The target was a DUF432 domain-containing protein from Euryarchaeota, and the sequence used may represent a single domain of it. Its binding site consisted mainly of strands and their adjoining loops, with hydrophobic side chains lying among charged ones. The starting binder was a minibinder of 77 residues.

Target sequence: MYGRYSLDFCIEKDDLKICFSRDGDVVRYSRTLGDSTMERIIASDGGQVIINPVEPLNLPEEVTRFLEIRFESIIIEPEATRRIYLTFPIEIGIFISKKAAFRCIDIFSRLPQKYSLYGPTDTGVITRYHWSPVSFTLPAHDPCFEGVVELDIVNTTKGWVEVSRVVLENYGMKIYYDQGLVSMKAQMRVIKSTIAETCCIRSPIREGMRKSIELYYTRTIGLSESALTFTMDAGVH

Starting binder sequence: MSDFDFRFNDQDDDVVIISLFLPDGRRIDLLFFPEDKPRPIAKYFDEESGEYVLRFRFASGTRPDIDIRVERRDALQ

Modelled complex:
Amino acid sequence: MYGRYSLDFCIEKDDLKICFSRDGDVVRYSRTLGDSTMERIIASDGGQVIINPVEPLNLPEEVTRFLEIRFESIIIEPEATRRIYLTFPIEIGIFISKKAAFRCIDIFSRLPQKYSLYGPTDTGVITRYHWSPVSFTLPAHDPCFEGVVELDIVNTTKGWVEVSRVVLENYGMKIYYDQGLVSMKAQMRVIKSTIAETCCIRSPIREGMRKSIELYYTRTIGLSESALTFTMDAGVH
Amino acid sequence: MSDFDFRFNDQDDDVVIISLFLPDGRRIDLLFFPEDKPRPIAKYFDEESGEYVLRFRFASGTRPDIDIRVERRDALQ
């Protein structure tokens, strides 16, 4: 499903149908998901279509900046690194490309969007919330609904730590895909018993994966390289 | 009446979105590139083709006028 398409085409997967057709000076787009159909008409006389898994940066930005993944507790030895695999929710981004320029024309999710708050009610951050089982090898997943995050948890302390959640900044997500996998890499550095720093890593988890378009650069002009690091100062469990 | 309405959305600078609200209850979004600076210049129903027509001029001057056409559907379903 993910990749580049020439006009005209239709694809179907389960209850999802995506169609594009050229009609003179316009391109007609429809998306059917279950019983719901959305239609858009793009004022373009051609182009290519790109369907990519993208980070969950939908509107409004205040509620889509952070991803919180909750999982069953794991314990990390002092000064050790543990690699785990979690699932994460994806959005499906539809882009039209013409003469090396492209625009996002649709973003949608196959998973219900859930939200939570990480931290106190007055200073915390709203997160897109996701629960995942823990795996120590690459888990099975449906790439139309979820990706896999390869998470390195680095305990930099002298004590044993218990970890059952990670919070990531979606602006830093680097998503890759191939025929059967949607992935990202992240690191969580536990620096005190209840404090961690998280960042996303610009790397595929296996050779030959293609990098998705980053919504951040296509929709937001505010270009501070956020440090790609978020400080979890309200606990790690 | 068989008239239709449209509304500009100003939520995203990446594309210009104009929503059509049709008498049969459909909502169809029209997407334009911002650099083309689209302006609606005519709105009518074409009796011969059975289509709602919204005509745009591009204030950029780089593209000819276009007609966006949407076929009328019966409201009885």

None of the binders was made or assayed, and all structures and effects on binding are computed predictions.

In the starting model, the binder's third strand paired with target residues Glu39 to Ala43 through backbone hydrogen bonds from Asp29 and Leu31. On one side, binder loops reached target Ile96, Arg103, Cys104 and Arg219. On the other, the binder's sixth strand met target Asp25, Arg28 and Ile41. Each design introduced substitutions into the incumbent, the best binder up to that point, and was compared with it.

## Design 1

Gln11Arg, Val15Ala and Phe33Leu together gave a predicted loss. Binder Phe33 had rested against target Ser44, Ile96 and Arg103, whereas the smaller leucine reached only Arg103. Ala15 gave up the valine's packing on that same arginine, binder Arg11 merely grazed target Glu61, and the pose shifted. Shrinking the side chains around target Arg103 probably left this patch poorly covered.

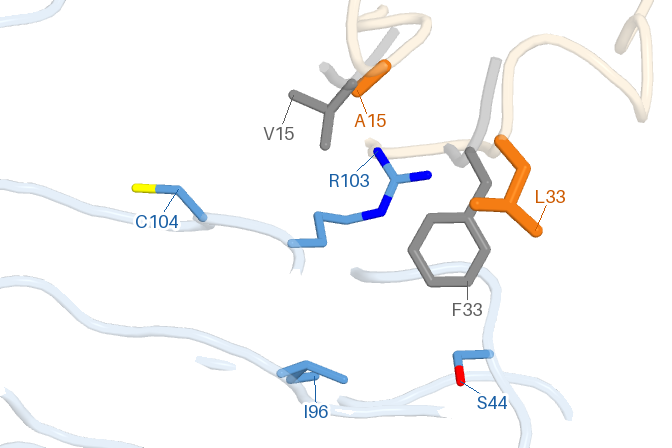
Phe33Leu and Val15Ala near target Ser44, Ile96 and Arg103, with old side chains in gray, new ones in orange and target residues in blue. Here and below, any dashes link polar atoms that lie close in one sampled model; the discussion ignores those that don't recur across predictions.

## Design 2

Ile17Val, Arg63Glu and Ile68Arg were predicted to destabilize the complex severely. No reliable binding arrangement emerged. Binder Arg63 had hydrogen-bonded to the backbone of target Ala43, a role that glutamate, lacking a side-chain donor, is ill suited to fill. Binder Ile68 had packed against target Ile41, where arginine would bring a charge to a hydrophobic surface. Either could explain the result, while binder Ile17 had only brushed target Arg40.

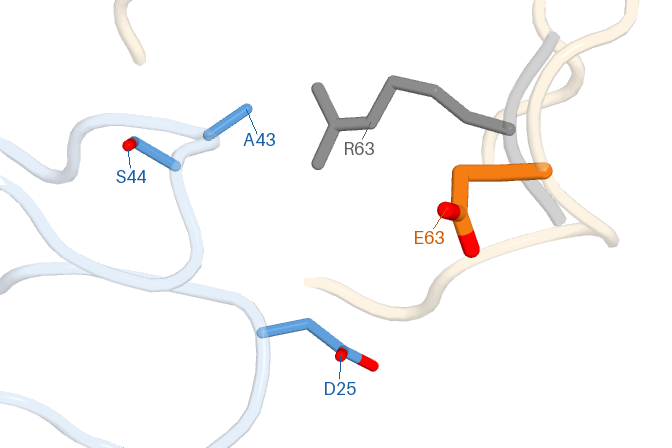
Arg63Glu, superposed on the incumbent's pose, with target Asp25, Ala43 and Ser44.

## Design 3

Arg26Gln with Leu31Lys produced a large predicted loss, and the binder could not be placed with confidence. Binder Arg26 had been marginal, just reaching target Glu39. Leu31, by contrast, sat in the paired strand with its side chain against target Arg40, Ile42 and Ile105. Lysine was the likelier cause, since it would put a positive charge among isoleucines and next to an arginine.

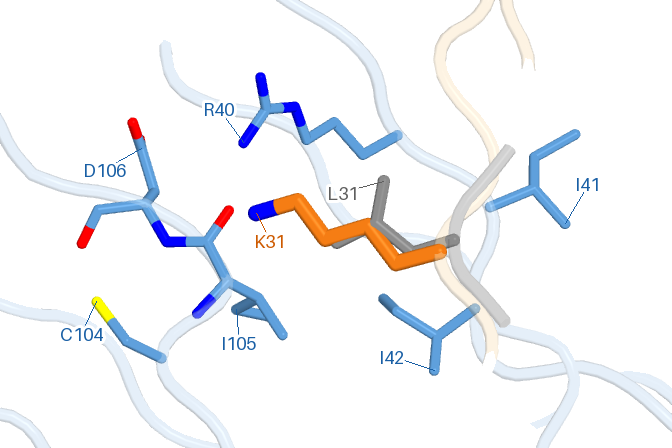
Leu31Lys, laid onto the incumbent's pose, with target Arg40, Ile42 and Ile105.

## Design 4

Combining Asp14Tyr, Arg26Asn and Arg63Ile was predicted to destabilize the complex greatly. The modelled pose was too uncertain to interpret. Binder Asp14 had hydrogen-bonded to target Arg103 and the backbone of Cys104, and a bulky ring may have fitted poorly there. Isoleucine at binder position 63 also could not reproduce the arginine's bond to target Ala43, and these effects could not be separated.

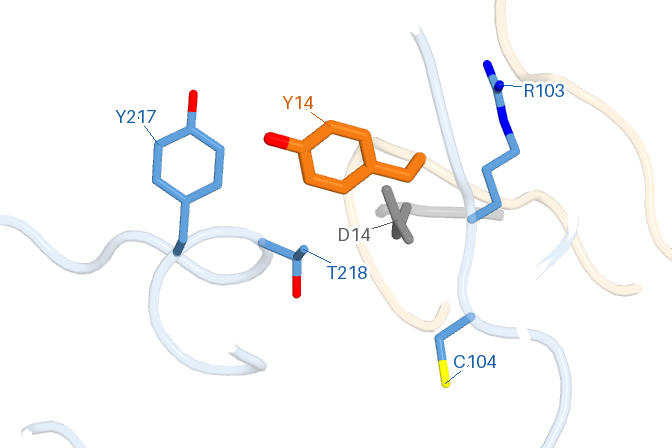
Asp14Tyr beside target Arg103, Cys104, Tyr217 and Thr218.

## Design 5

Asp14Gln and Leu31Val yielded a predicted gain. Binder Gln14 retained the backbone hydrogen bond to target Arg103 and now lay against that residue, although the bond to Cys104 disappeared. Binder Val31 no longer reached target Ile105 but preserved the strand pairing and the packing on Arg40 and Ile42. Elsewhere, binder Glu35 and Asp36 engaged target Lys98, the latter through a salt bridge, and binder Arg63 settled against target Ala43.

Valine's preference for strands may have helped seat the binder, though neither substitution was tried alone. Both were carried forward in the new incumbent.

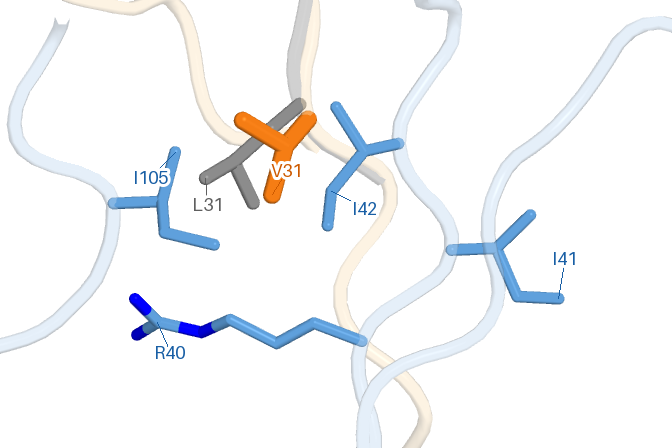
Leu31Val with target Arg40, Ile41, Ile42 and Ile105.

## Design 6

With Gln14Tyr and Phe33Glu, the predicted loss was large, and no dependable pose remained. Binder Phe33 had spread across target Ser44, Ile96, Lys98 and Arg103. Glutamate might seem a good partner for the basic residues, but it offers little surface to cover their aliphatic stems or the isoleucine. Tyrosine at binder position 14 had also appeared in design 4, so it may have shared responsibility.

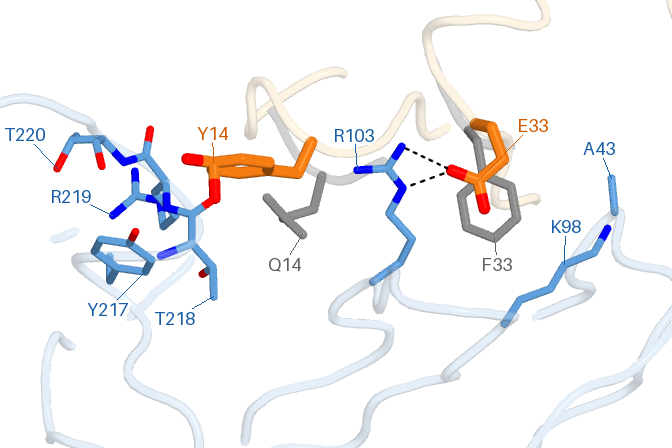
Gln14Tyr and Phe33Glu near target Lys98, Arg103, Tyr217 and Thr218.

## Design 7

Gln14Glu, Asp29Glu and Arg73Ser were predicted to destabilize the complex. Binder Glu14 exchanged the glutamine's contacts with target Arg103 for hydrogen bonds to Thr218 and the Cys104 backbone, while binder Arg63 stopped packing against target Ala43. Binder Glu29 reproduced the aspartate's strand pairing and salt bridge to target Arg40, and position 73 made no lasting contact in either form. The move away from target Arg103 was thus the most visible candidate for the cost.

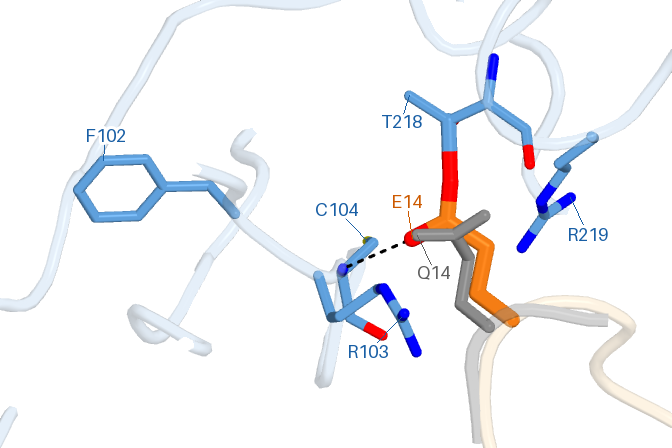
Gln14Glu among target Arg103, Cys104 and Thr218.

## Design 8

Val31Glu and Phe33Lys brought a large predicted loss. The binder had no convincing placement on the target. Both substitutions charged a hydrophobic contact: binder Val31 had lain against target Arg40 and Ile42, and Phe33 against a patch including Lys98 and Arg103, which would tend to repel lysine. Together with design 3, this suggested that binder position 31 accommodated neither sign of charge.

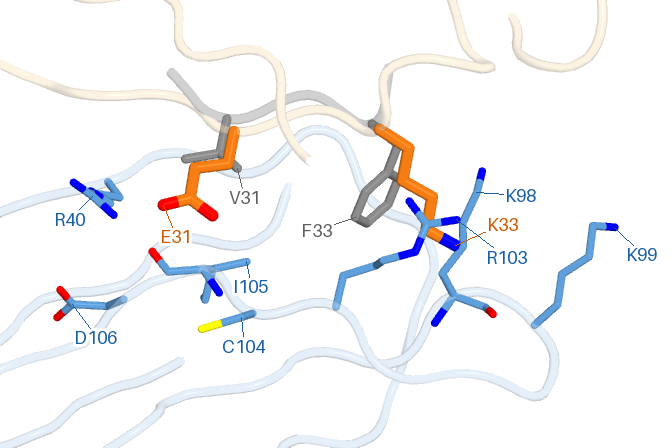
Val31Glu and Phe33Lys, overlaid on the incumbent's pose, with target Arg40, Lys98, Arg103 and Ile105.

## Design 9

Asp36Asn, Arg63Gln and Ile66Val, each chemically modest, were together predicted to destabilize the complex strongly. Neutral Asn36 lost the salt bridge to target Lys98, and binder Phe33 and Glu35 also parted from that lysine. Binder Arg63 had bonded to the backbones of target Asp25 and Ala43, but the shorter glutamine held no steady contact. Since binder Val66 still touched target Asp25, removal of the charged anchors was the likelier explanation.

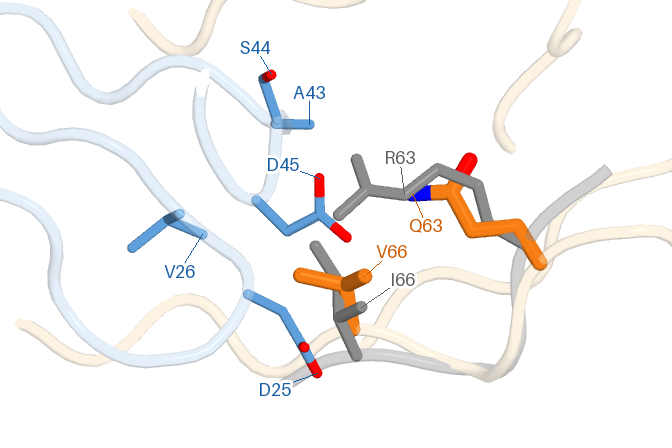
Arg63Gln and Ile66Val facing target Asp25, Val26, Ala43 and Asp45.

## Design 10

A large predicted loss followed Ile28Tyr and Arg69Gln. Binder Tyr28 stayed against target Ile41 but replaced the isoleucine's packing on Glu39 with a hydrogen bond. Binder Gln69 kept the backbone bond to target Arg28, and binder Arg63 lost its packing on target Ala43. The ring may have suited the paired strand poorly, but these small contact changes did not account for the size of the effect.

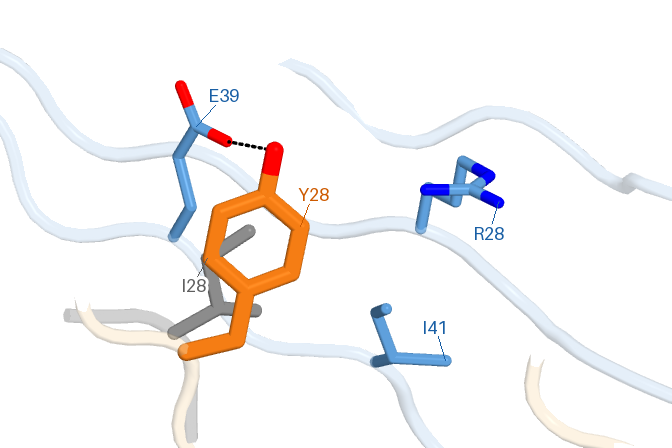
Ile28Tyr with target Arg28, Glu39 and Ile41.

## Design 11

Asn9Val and Ile28Lys were predicted to destabilize the complex markedly. Binder position 9 stayed out of contact. Lys28 formed a salt bridge with target Glu39 but abandoned Ile41, and the neighbouring binder Asp29 lost its backbone bond to Glu39. Binder Glu35 and Asp36 also released target Lys98. The new ion pair apparently could not repay the lost hydrophobic packing and frayed strand pairing.

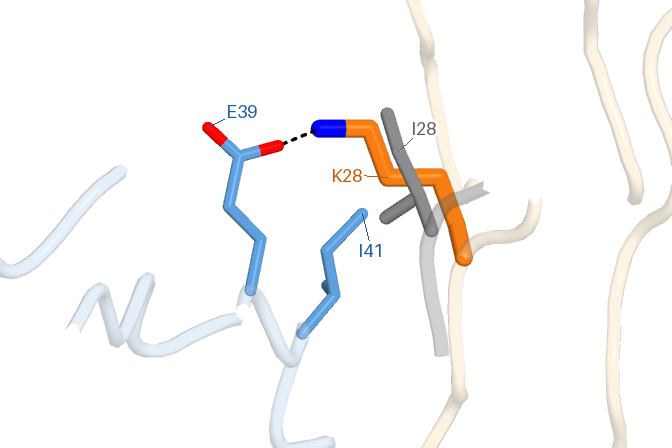
Ile28Lys next to target Glu39 and Ile41.

## Design 12

Ile28Met and Val31Ile resulted in a predicted loss. Binder Ile31 made the same contacts as valine, whereas Met28 kept target Ile41 and lost Glu39. The backbone bond from binder Asp29 to target Glu39 disappeared again, as did the packing of binder Arg63 on target Ala43. Hydrophobicity alone seemed insufficient at binder position 28, where a β-branched residue may help hold the strand in shape.

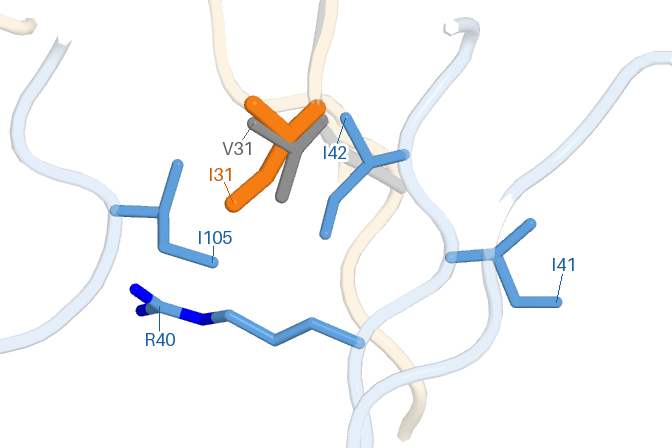
Val31Ile against target Arg40, Ile41, Ile42 and Ile105.

## Design 13

Asp5Glu, Val15Leu and Ile66Leu were predicted to stabilize the complex. Binder Val15 had only skimmed target Cys104 and Ile105, but the longer leucine packed against Ile105. Binder Leu66 added target Val26 to the existing contact with Asp25. Binder position 5 remained away from the interface, and Phe33 lost touch with target Ser44. Extra hydrophobic contact on both flanks plausibly explained the gain, and all three substitutions passed into the new incumbent.

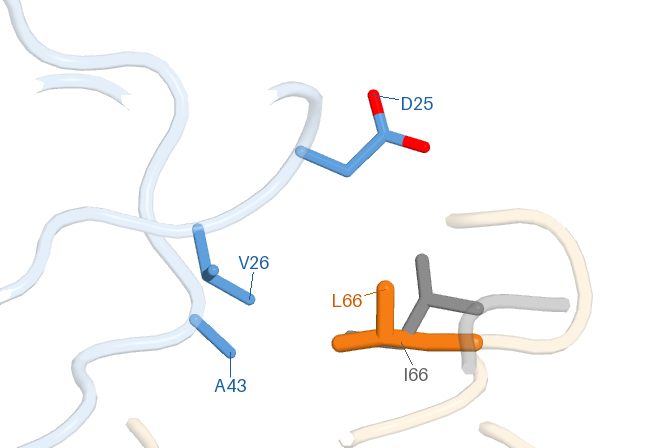
Ile66Leu with target Asp25, Val26 and Ala43.

## Design 14

Ile28Val and Leu66Ile left predicted stability essentially unchanged, and the incumbent was retained. Binder Val28 packed against both target Glu39 and Ile41, consistent with a preference for β-branching. Binder Ile66 relinquished target Val26, but binder Ile68 took up that contact, and binder Arg73 formed a salt bridge with target Glu39. These additions may have offset the lost packing.

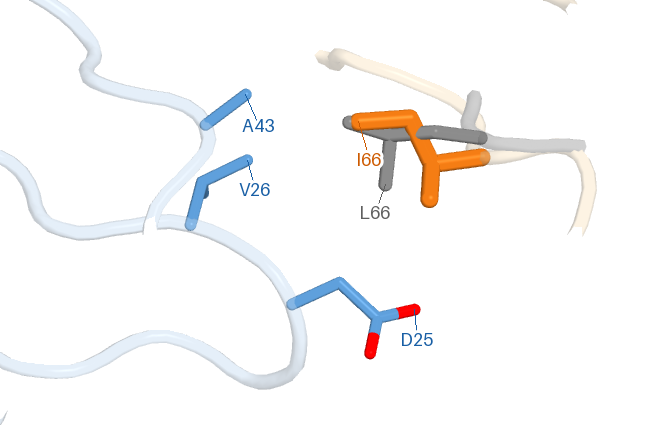
Leu66Ile alongside target Asp25, Val26 and Ala43.

## Design 15

For Asp29Leu and Leu30Val, the predicted loss was large. Binder Leu29 still lay against target Arg40 and bonded to the Ile41 backbone, but both the salt bridge to Arg40 and the backbone bond to Glu39 were gone. The shorter binder Val30 scarcely reached target Ile41, and binder Ile28 came away from target Glu39. The central strand had probably been weakened in both charge pairing and packing.

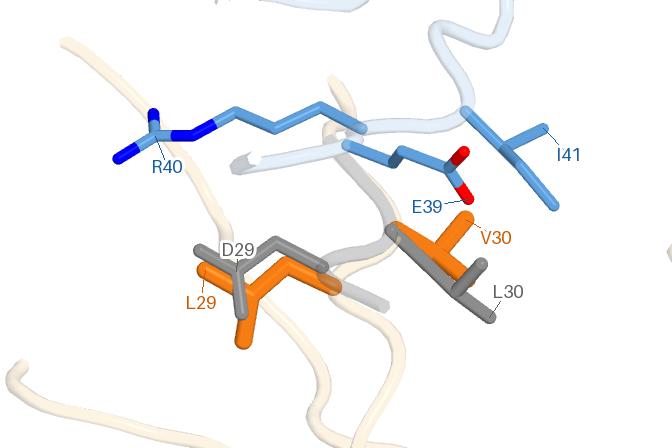
Asp29Leu and Leu30Val opposite target Glu39, Arg40 and Ile41.

## Design 16

Leu15Ile with Phe33Met was predicted to destabilize the complex. Binder Ile15 maintained the packing on target Ile105, but Met33 kept only Arg103 and lost Lys98. Salt bridges from binder Glu35 and Asp36 to target Lys98 vanished, as did that from binder Arg63 to target Asp45, although binder Gln14 gained contact with target Thr218. As in design 1, a non-aromatic hydrophobe seemed to cover less of the patch than phenylalanine.

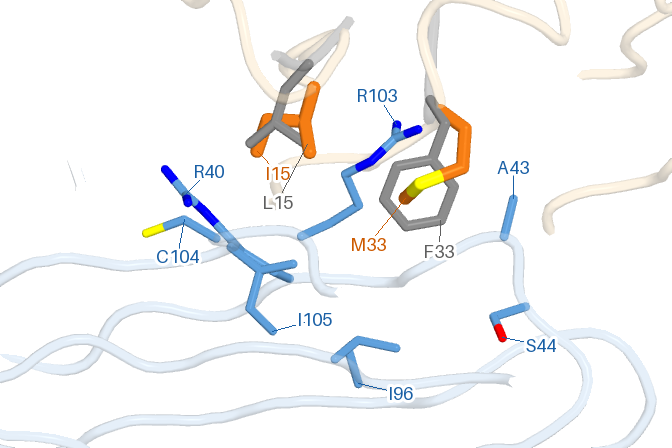
Phe33Met and Leu15Ile near target Ile96, Arg103 and Ile105.

## Design 17

Asp10Glu, Asp12Ser and Ala59Val had no appreciable predicted effect and were not carried forward. None of these binder loop positions held a steady contact before or after substitution. Binder Asp12 had formed a salt bridge with target Arg219 in the starting model, but this was already absent in the incumbent, so serine presumably had little to disturb.

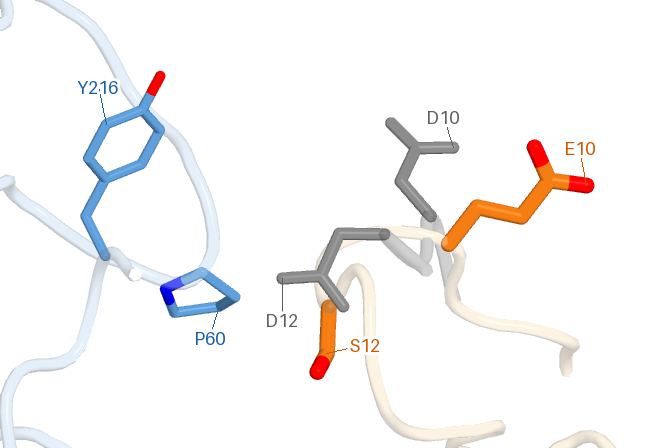
Asp12Ser and Asp10Glu, shown with target Pro60 and Tyr216.

## Design 18

Gln14Asp, Phe33Asp and Arg63Leu led to a large predicted loss. Binder Asp14 preserved the backbone bond to target Arg103. Asp33 formed a salt bridge with that arginine, but the ring's packing was gone, along with the salt bridges from binder Glu35 to target Lys98 and Arg103. Binder Leu63 kept none of the arginine's contacts with target Asp25, Ala43 and Asp45, and binder Leu15 left target Ile105. The changes at binder positions 33 and 63 probably dominated.

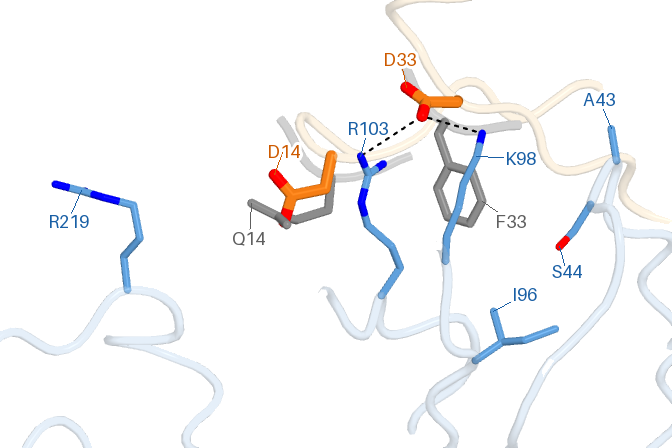
Phe33Asp and Gln14Asp near target Ile96, Lys98, Arg103 and Arg219.

## The final binder and the target's preferences

Design 13 was the best overall, with a confidently modelled interface and a predicted gain over the starting binder. It carried Asp5Glu, Asp14Gln, Val15Leu, Leu31Val and Ile66Leu.

Final binder sequence: MSDFEFRFNDQDDQLVIISLFLPDGRRIDLVFFPEDKPRPIAKYFDEESGEYVLRFRFASGTRPDLDIRVERRDALQ

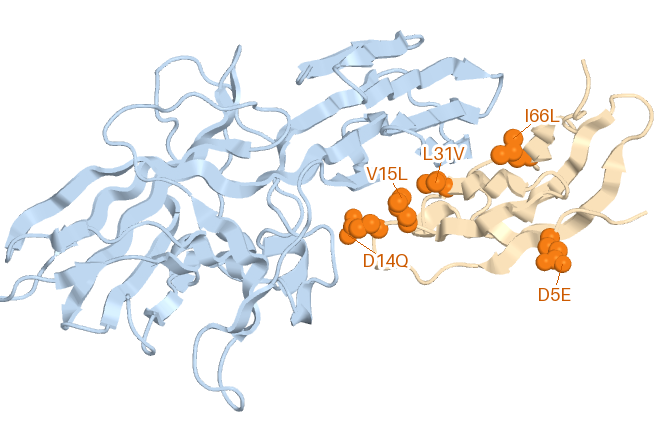
The final complex, with the target in pale blue, the binder in pale orange and side chains differing from the start as orange spheres.

Because substitutions were always made in groups, preferences at single positions remained inferences. The predictions favored, above all, an intact binder strand paired with target Glu39 to Ala43. This strand worked best with isoleucine or valine at position 28 and leucine at 30 against target Ile41, an acidic residue at 29 opposite target Arg40, and a compact hydrophobe such as valine at 31 against target Ile42.

On one flank, they favored binder Phe33 across target Lys98 and Arg103, supported by the acidic Glu35 and Asp36, with Gln14 beside target Arg103 and Leu15 reaching target Ile105. On the other, they favored binder Arg63 bridging target Asp25, Ala43 and Asp45, with aliphatic residues at 66 and 68 against target Val26 and Ile41.

The predictions disfavored charges at binder positions 28, 31, 33 and 68, tyrosine at 14 or 28, and every replacement tried for Phe33 or Arg63. They also argued against trading hydrophobic packing for a new salt bridge or hydrogen bond, even where a target partner lay within reach.